A binder for this site has to cover a mixed surface: a stretch of β-sheet where aliphatic side chains lie among polar and acidic ones, bordered by loops. The chemical problem is to bury the greasy parts without stranding polar groups that would otherwise bond to water. The target is a lipocalin-like domain-containing protein from Allomuricauda, and the binder is a nanobody. Nothing here is measured at the bench: structures and outcomes alike are computed.

Target sequence: MKKISWALALLIMVTFAACSSDDGPASQNRNMKYELTGNYSGEITVIYSDEGGNQQIAETSSLPWSKSVTIDGDVPVVVLGVGNSVTNPGNEGETTVLKIYSGKRVVEESSVTAISDGYMNFSITYEFD

Starting nanobody: QVQLQESGGGLVQAGGSLRLTCALSERTDSFYAMGWFRQPPGKEREFVASLRWSDGSTHYTDSVKGRFTISRDNAENTLYLQMNSLKTEDTAVYYCAAQRISGGVPSYILLYWGQGTQVTVSS

The predicted pose of the binder on its target:
Amino acid sequence: MKKISWALALLIMVTFAACSSDDGPASQNRNMKYELTGNYSGEITVIYSDEGGNQQIAETSSLPWSKSVTIDGDVPVVVLGVGNSVTNPGNEGETTVLKIYSGKRVVEESSVTAISDGYMNFSITYEFD
Amino acid sequence: QVQLQESGGGLVQAGGSLRLTCALSERTDSFYAMGWFRQPPGKEREFVASLRWSDGSTHYTDSVKGRFTISRDNAENTLYLQMNSLKTEDTAVYYCAAQRISGGVPSYILLYWGQGTQVTVSS
């Protein structure tokens, strides 16, 4: 029975060719999490990329807030954005911290400080390789 | 450019009513949310009422609940604030606001403001 010997030889060749053809950037984890933290006391309009890279809108009046999304392989970029709602703005000087996770790793992080009338308008992006 | 123009302010006695109008340069259903704010004499601008297009919900600050009603008319490109049972503490400049969410990457959250209309409630 020579099948195991041929399989091992083919595996070595396929593994080497697969390693060569897969020498591009390491696969990025497409299990993403969007996260908001901070002390902003108002309602936040949240904009985030869904599985297909399309804009979705959420509202939250409490922090922390998070959303987990598995991003399709053909999507090149994701966005996480925040703005004060007209409905219930927060206060000047309050902050919202934005994070984008790829798996357990934070790949983008920034913050915004609200100005007069609780105004904030800020976004971060993450581009897949 | 989005333009908002308030009207309908004026002098009214306590217990009276006024209806404020906000004329928009675009249909009201092109906005995610719209609202009314006011600036009392010597105070900061404060939230009064809002309307969200996506679910039709309305929100009011506590001091106006049951007295004020926010509404809109898409055919007229108009936002309204019906103010009943007015009190002297309702005296303020009233501002219309609209919130647009721009699609694309990046997406933007945009706020537009009118120039204000004076409401004065006398005792």
């Amino acid at each position: 029975m020579k099948k195991i010997s041929w399989a091992l030889a083919l595996l070595i060749m396929v593994t080497f060719a697969a390693c060569s053809s897969d020498d591009g950037p390491a696969s990025q984890n497409r299990n993403m999490k969007y996260e908001l933290t901070g002390n902003y006391s108002g309602e936040i309009t949240v904009i985030y990329s869904d599985e297909g890279g399309n804009q979705q809108i959420a509202e939250t009046s409490s922090l922390p807030w998070s959303k987990s999304v598995t991003i399709d392989g053909d999507v090149p970029v994701v966005v996480l954005g925040v703005g004060n709602s007209v409905t219930n703005p927060g206060n000047e000087g309050e902050t919202t911290v934005l994070k984008i996770y790829s798996g357990k790793r934070v790949v983008e992080e920034s913050s915004v400080t609200a100005i007069s009338d609780g105004y904030m308008n800020f976004s971060i992006t993450y581009e897949f390789d | 450019q989005v333009q908002l123009q308030e009207s309908g302010g004026g002098l009214v006695q306590a217990g009276g009513s006024l209806r404020l109008t906000c004329a928009l340069s675009e249909r009201t259903d092109s906005f995610y949310a719209m609202g009314w704010f006011r600036q009392p004499p010597g105070k900061e601008r404060e939230f009064v009422a809002s309307l969200r297009w996506s679910d039709g919900s309305t929100h009011y600050t506590d001091s106006v609940k049951g007295r004020f009603t926010i509404s809109r008319d898409n055919a007229e490109n108009t936002l309204y604030l019906q103010m009943n049972s007015l009190k002297t503490e309702d005296t303020a400049v009233y501002y219309c606001a609209a919130q647009r969410i721009s699609g694309g990457v990046p997406s933007y959250i945009l706020l537009y403001w009118g120039q204000g209309t004076q409401v004065t409630v006398s005792s």

Numbering runs sequentially along each chain and follows no antibody scheme. Each mutant is built on the incumbent, the best design so far, and compared with it. All substitutions are in the binder.

The first mutant, R52Y in CDR2, brings a predicted gain. The arginine forms salt bridges with target E43 and E59 and a hydrogen bond to T87. Tyrosine gives up the bridges, keeps a bond to T87 and adds one to S85, while binder S107 loses touch with target I47. Exposed salt bridges often contribute little once desolvation is paid for, so a neutral partner may suit this hydroxyl-rich loop better. R52Y becomes the incumbent.

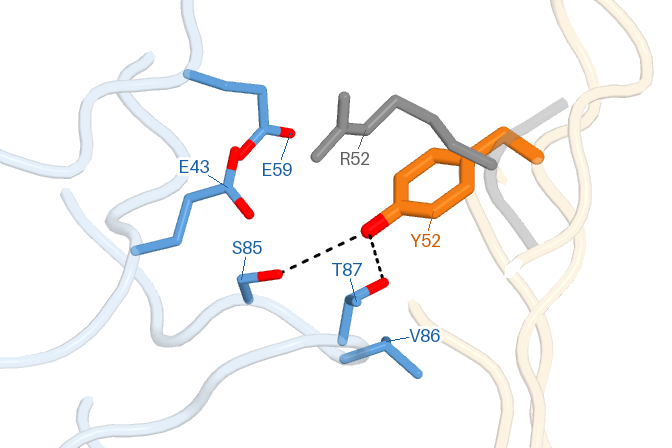
R52Y beside target E43, E59, S85 and T87, with the old side chain gray, the new one orange and target residues blue. Only one of the repeated predictions is pictured each time, with dashes for its possible hydrogen bonds; a bond that most other predictions lack is treated as absent in the text.

H59Q/S107M scores far below the incumbent. Binder H59, in CDR2, rests against target T87, and S107, in CDR3, hydrogen-bonds through its backbone to target S123. The mutant cannot be placed reliably, so its contacts are unknown, and either substitution could be responsible.

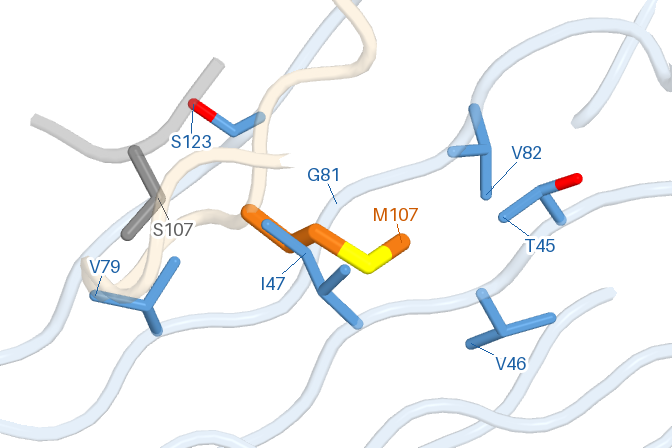
S107M, overlaid on the earlier pose, near target I47, V79 and S123.

S107Y alone is strongly disfavored by the calculation, and the binding mode becomes uncertain. A backbone bond to target S123 holds this residue close to the sheet, where there may be no room for a ring. Crowding could also account for the preceding methionine result.

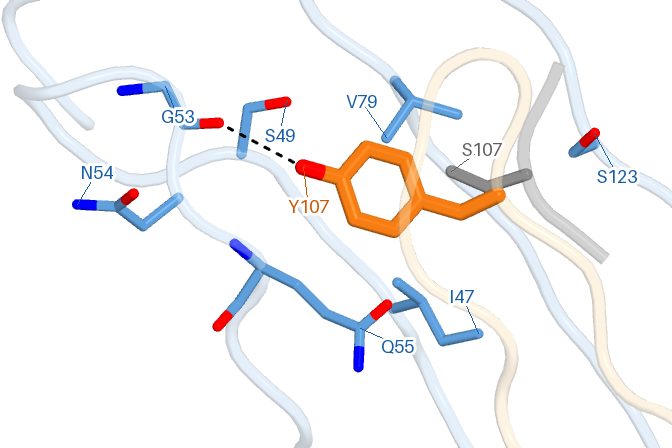
S107Y among target I47, Q55, V79 and S123.

With I101L/L111Y, both in CDR3, the modelled interaction gets much weaker. I101 lies across target I47 and I57, and L111 meets target Y119. One substitution moves a branch point and the other adds a hydroxyl-bearing ring, but without a dependable complex their effects cannot be separated.

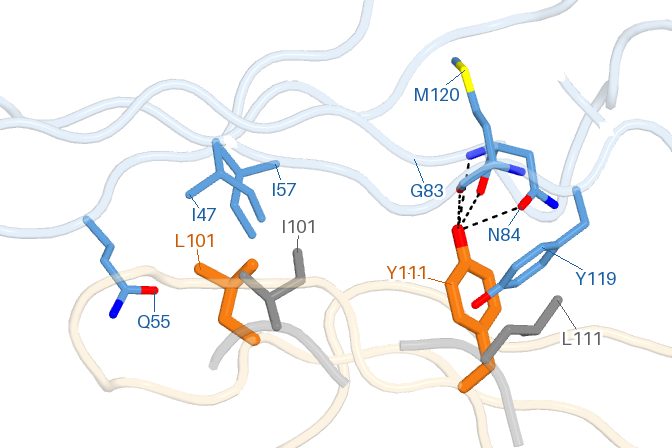
I101L/L111Y with target I47, I57 and Y119.

A33I, in CDR1, produces a large predicted loss. The alanine only grazes target V86, and isoleucine leaves no trustworthy placement for the binder. A light contact need not mean spare room: the branched side chain probably crowds the loop or its own neighbors.

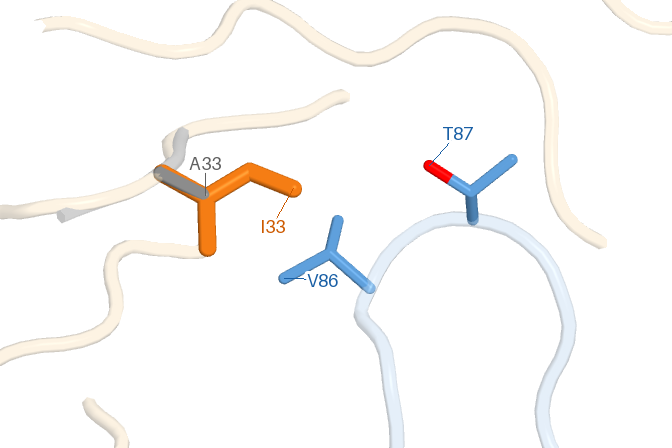
A33I, overlaid on the earlier pose, next to target V86 and T87.

S50N, in CDR2, scores well below the incumbent, with no settled binding mode. The serine hydrogen-bonds to target T87. Asparagine can form such bonds too, but its longer side chain may be harder to fit against the loop.

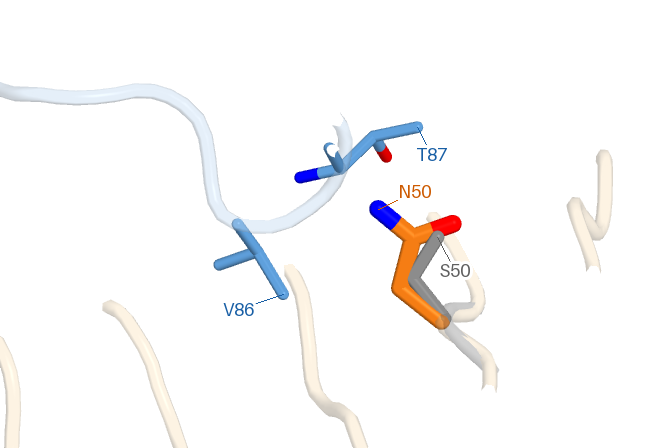
S50N, overlaid on the earlier pose, facing target V86 and T87.

For I109L, in CDR3, the predicted loss is large. Isoleucine nestles among target T45, I47, V82 and G83 while its backbone bonds to N121. Leucine is just as hydrophobic, yet gives no reliable complex, suggesting that the β-branched shape matters for fitting the sheet or keeping the backbone extended.

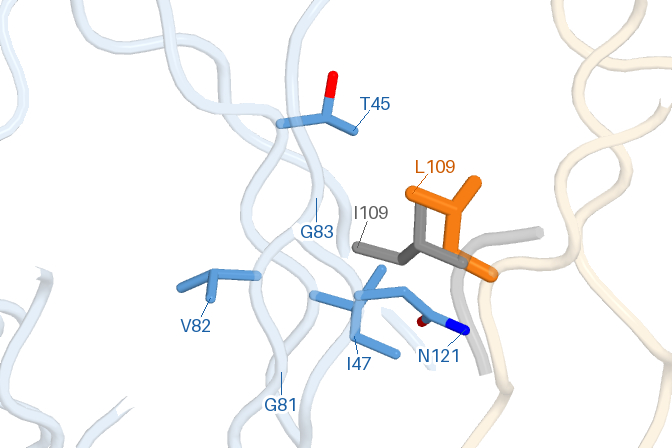
I109L, overlaid on the earlier pose, over target T45, I47, V82, G83 and N121.

Y32R, in CDR1, makes the modelled interaction far weaker. The tyrosine covers target I57 and E59 and hydrogen-bonds to the glutamate. Arginine could in principle pair with that acid, but no credible arrangement emerges. The ring's ability to cover nonpolar surface while presenting a hydroxyl is probably worth more than a charge.

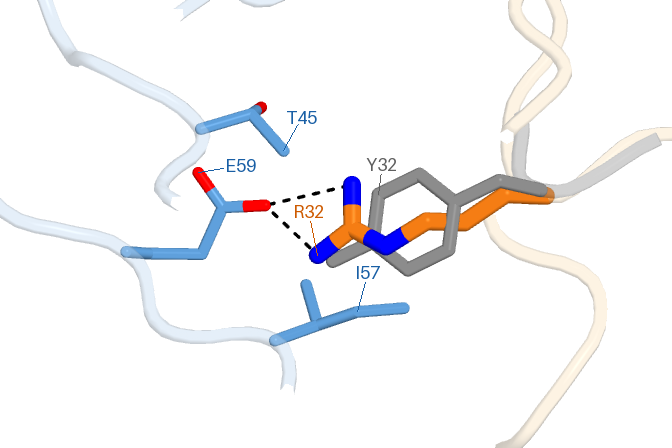
Y32R near target T45, I57 and E59.

L111F is favored by the calculation. Where leucine touches only target Y119, phenylalanine reaches both Y119 and V86. Binder A33 and S50 also close onto V86, and S107 regains I47. The larger ring appears to fill the space between the two target side chains. The incumbent is now R52Y/L111F.

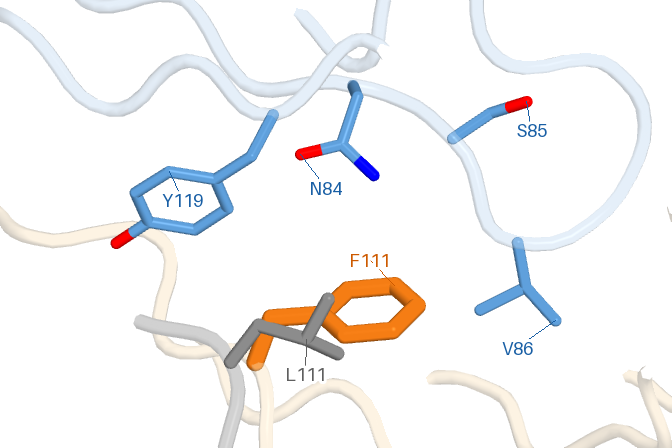
L111F with target V86 and Y119.

S102H/I109H, both in CDR3, falls far below the new incumbent, and its placement is unresolved. S102 merely brushes target Q55, whereas I109 sits in the cluster around target T45 and I47. A polar ring at 109 is the likelier culprit, given that even leucine is disfavored there, but the pair does not isolate it.

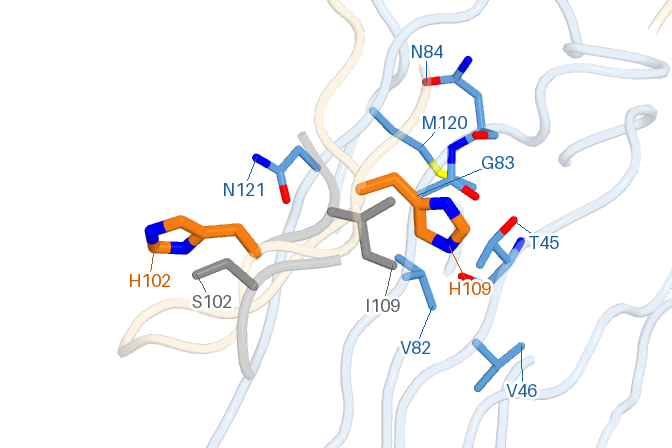
I109H from the S102H/I109H mutant, overlaid on the earlier pose, near target T45, V82, G83 and N121.

S50N/S107A gives a predicted loss. N50 keeps the serine's contact with target V86 and its bond to T87, while A107 still touches I47 and bonds through its backbone to S123. What disappears is binder H59's contact with T87, perhaps because asparagine displaces it, though the contacts explain little else. Asparagine can thus be accommodated in this background, and alanine retains the contacts at 107, but the combination costs something.

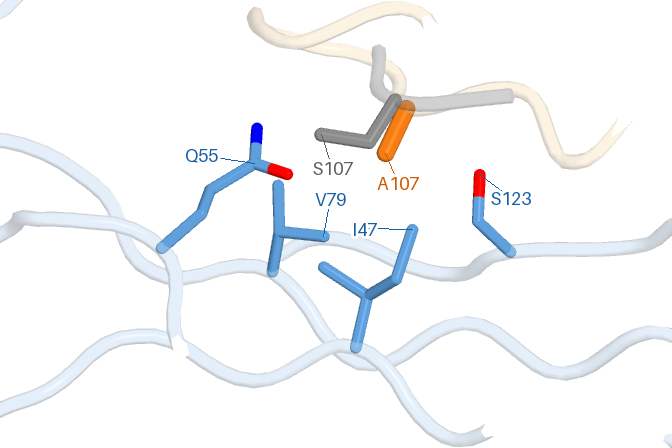
S107A beside target I47, Q55, V79 and S123.

After F111T, the modelled interaction is much weaker and the binder's position is in doubt. Threonine is short and partly polar, and is unlikely to span target V86 and Y119 as phenylalanine does. Together with the leucine comparison, this points to a need for nonpolar bulk.

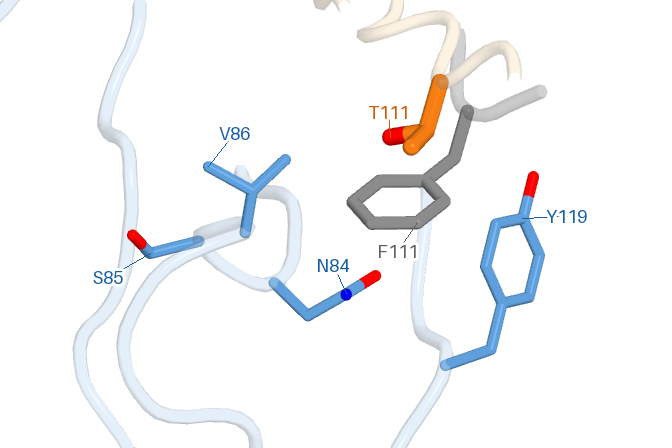
F111T with target V86 and Y119.

The calculation heavily disfavors Q99R, in CDR3. Glutamine hydrogen-bonds to target T45 and the backbone of N84 while leaning on V86. Its amide can both donate and accept, whereas arginine's side chain is longer, charged and only donates. That mismatch may be why no convincing complex results.

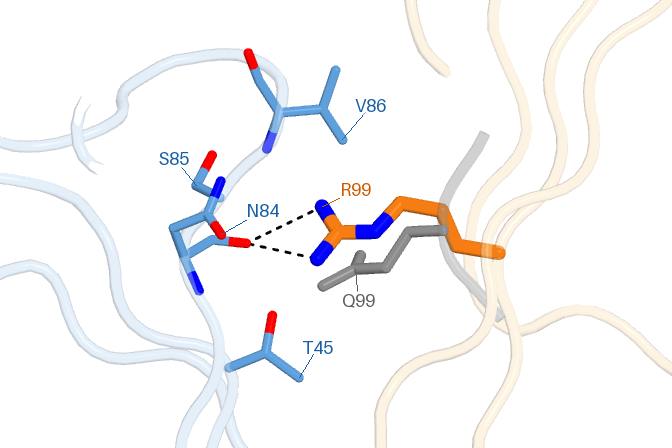
Q99R among target T45, N84 and V86.

I101S carries a large predicted loss, with no dependable binding mode. Serine is too small and polar to cover target I47 and I57 as isoleucine does, so the likely cause is lost hydrophobic burial.

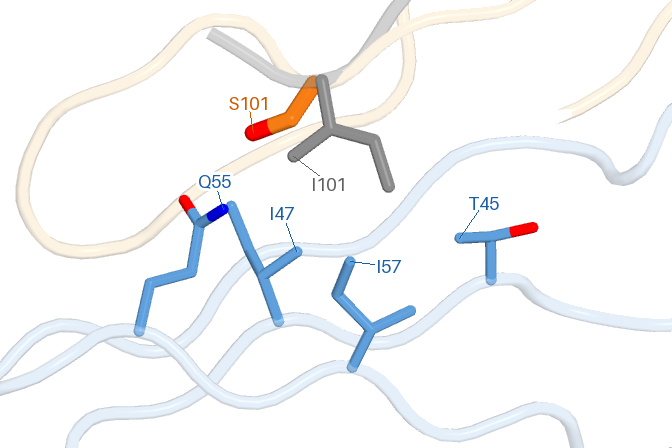
I101S, overlaid on the earlier pose, above target I47 and I57.

With G103L/Y108A, both in CDR3, the modelled interaction gets stronger. Glycine hardly reaches target Q55, but leucine lies against both Q55 and I47, and neighboring binder G104 gains a backbone hydrogen bond to Q55. Position 108 only skims target I47 and N121, whether tyrosine or alanine. The new contacts point toward the leucine, although removing the tyrosine could also help the loop settle, and neither is tested alone. Both substitutions join the incumbent.

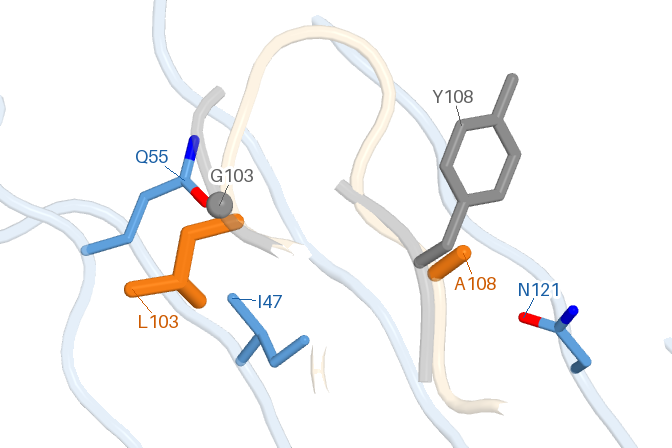
G103L/Y108A with target I47, Q55 and N121.

Y32D scores far below this incumbent. The contact with target I57 and the hydrogen bond to E59 vanish. Aspartate instead forms a salt bridge with target K2, while binder I101 bonds to K2 through its backbone and L103 touches K2 and K3. These contacts with the target's N-terminal tip evidently do not compensate. Repulsion from E59 may contribute, but since both charges are disfavored at 32, losing the tyrosine is the simpler explanation.

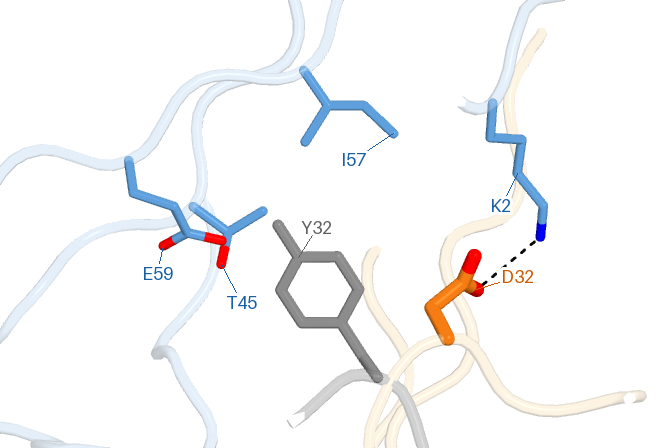
Y32D with target K2, I57 and E59.

A33F/I109D shows a steep predicted loss and yields no interpretable contacts. A33 now fits against target V86, where a ring may crowd it, and aspartate would put a charge into I109's seat among target T45, I47, V82 and G83. Both positions have already resisted single substitutions, so either could be responsible.

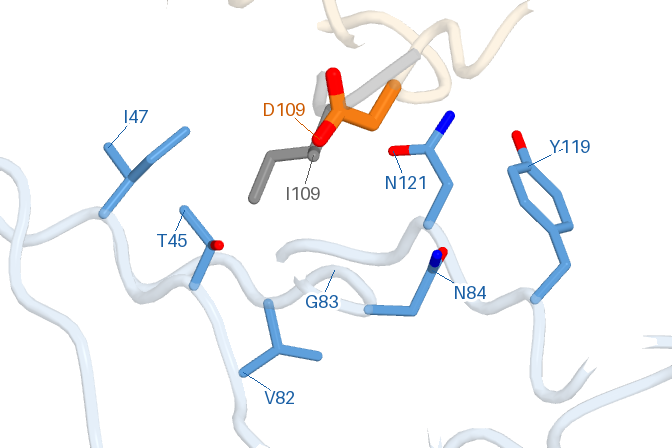
I109D, overlaid on the earlier pose, over target T45, I47, V82, G83 and N121.

The best design overall is R52Y/G103L/Y108A/L111F. It scores far above the starting nanobody, and its interface is predicted with confidence.

Final nanobody: QVQLQESGGGLVQAGGSLRLTCALSERTDSFYAMGWFRQPPGKEREFVASLYWSDGSTHYTDSVKGRFTISRDNAENTLYLQMNSLKTEDTAVYYCAAQRISLGVPSAILFYWGQGTQVTVSS

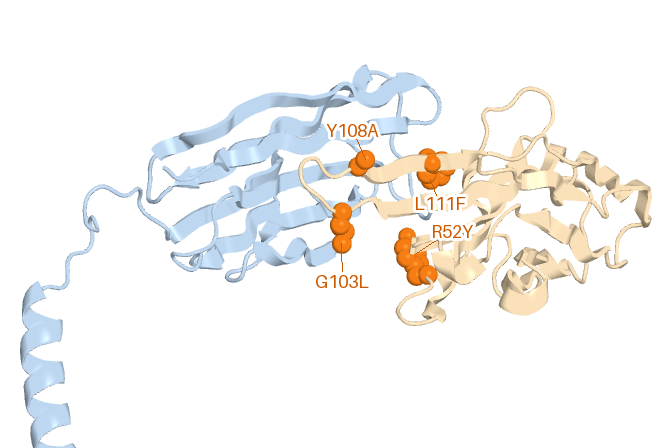
The whole final complex, with the target pale blue, the binder pale orange and side chains that differ from the start as orange spheres.

The predictions favor a binder that lays closely fitted nonpolar side chains from CDR3 across the target's sheet. Isoleucine at 101 covers target I47 and I57, isoleucine at 109 sits among T45, I47, V82 and G83, and leucine at 103, introduced together with alanine at 108, extends the coverage to Q55. Backbone bonds from binder 104, 107 and 109 to target Q55, S123 and N121 hold the loop in place.

Around the target's V86 and T87, the calculation prefers phenylalanine at 111 reaching across to Y119, small residues at 33 and 50, and neutral hydrogen-bonding groups: tyrosine at 52 for T87 and glutamine at 99 for T45 and the N84 backbone. Tyrosine at 32 serves both I57 and E59. Binder V105 and framework residues F37, F47, R45 and W113 also make contact, but remain untested.

The changes predicted to hurt are added bulk at 33 or 107, a charge at 32 or 99, small polar residues at 101 or 111, and even a conservative change of shape at 109.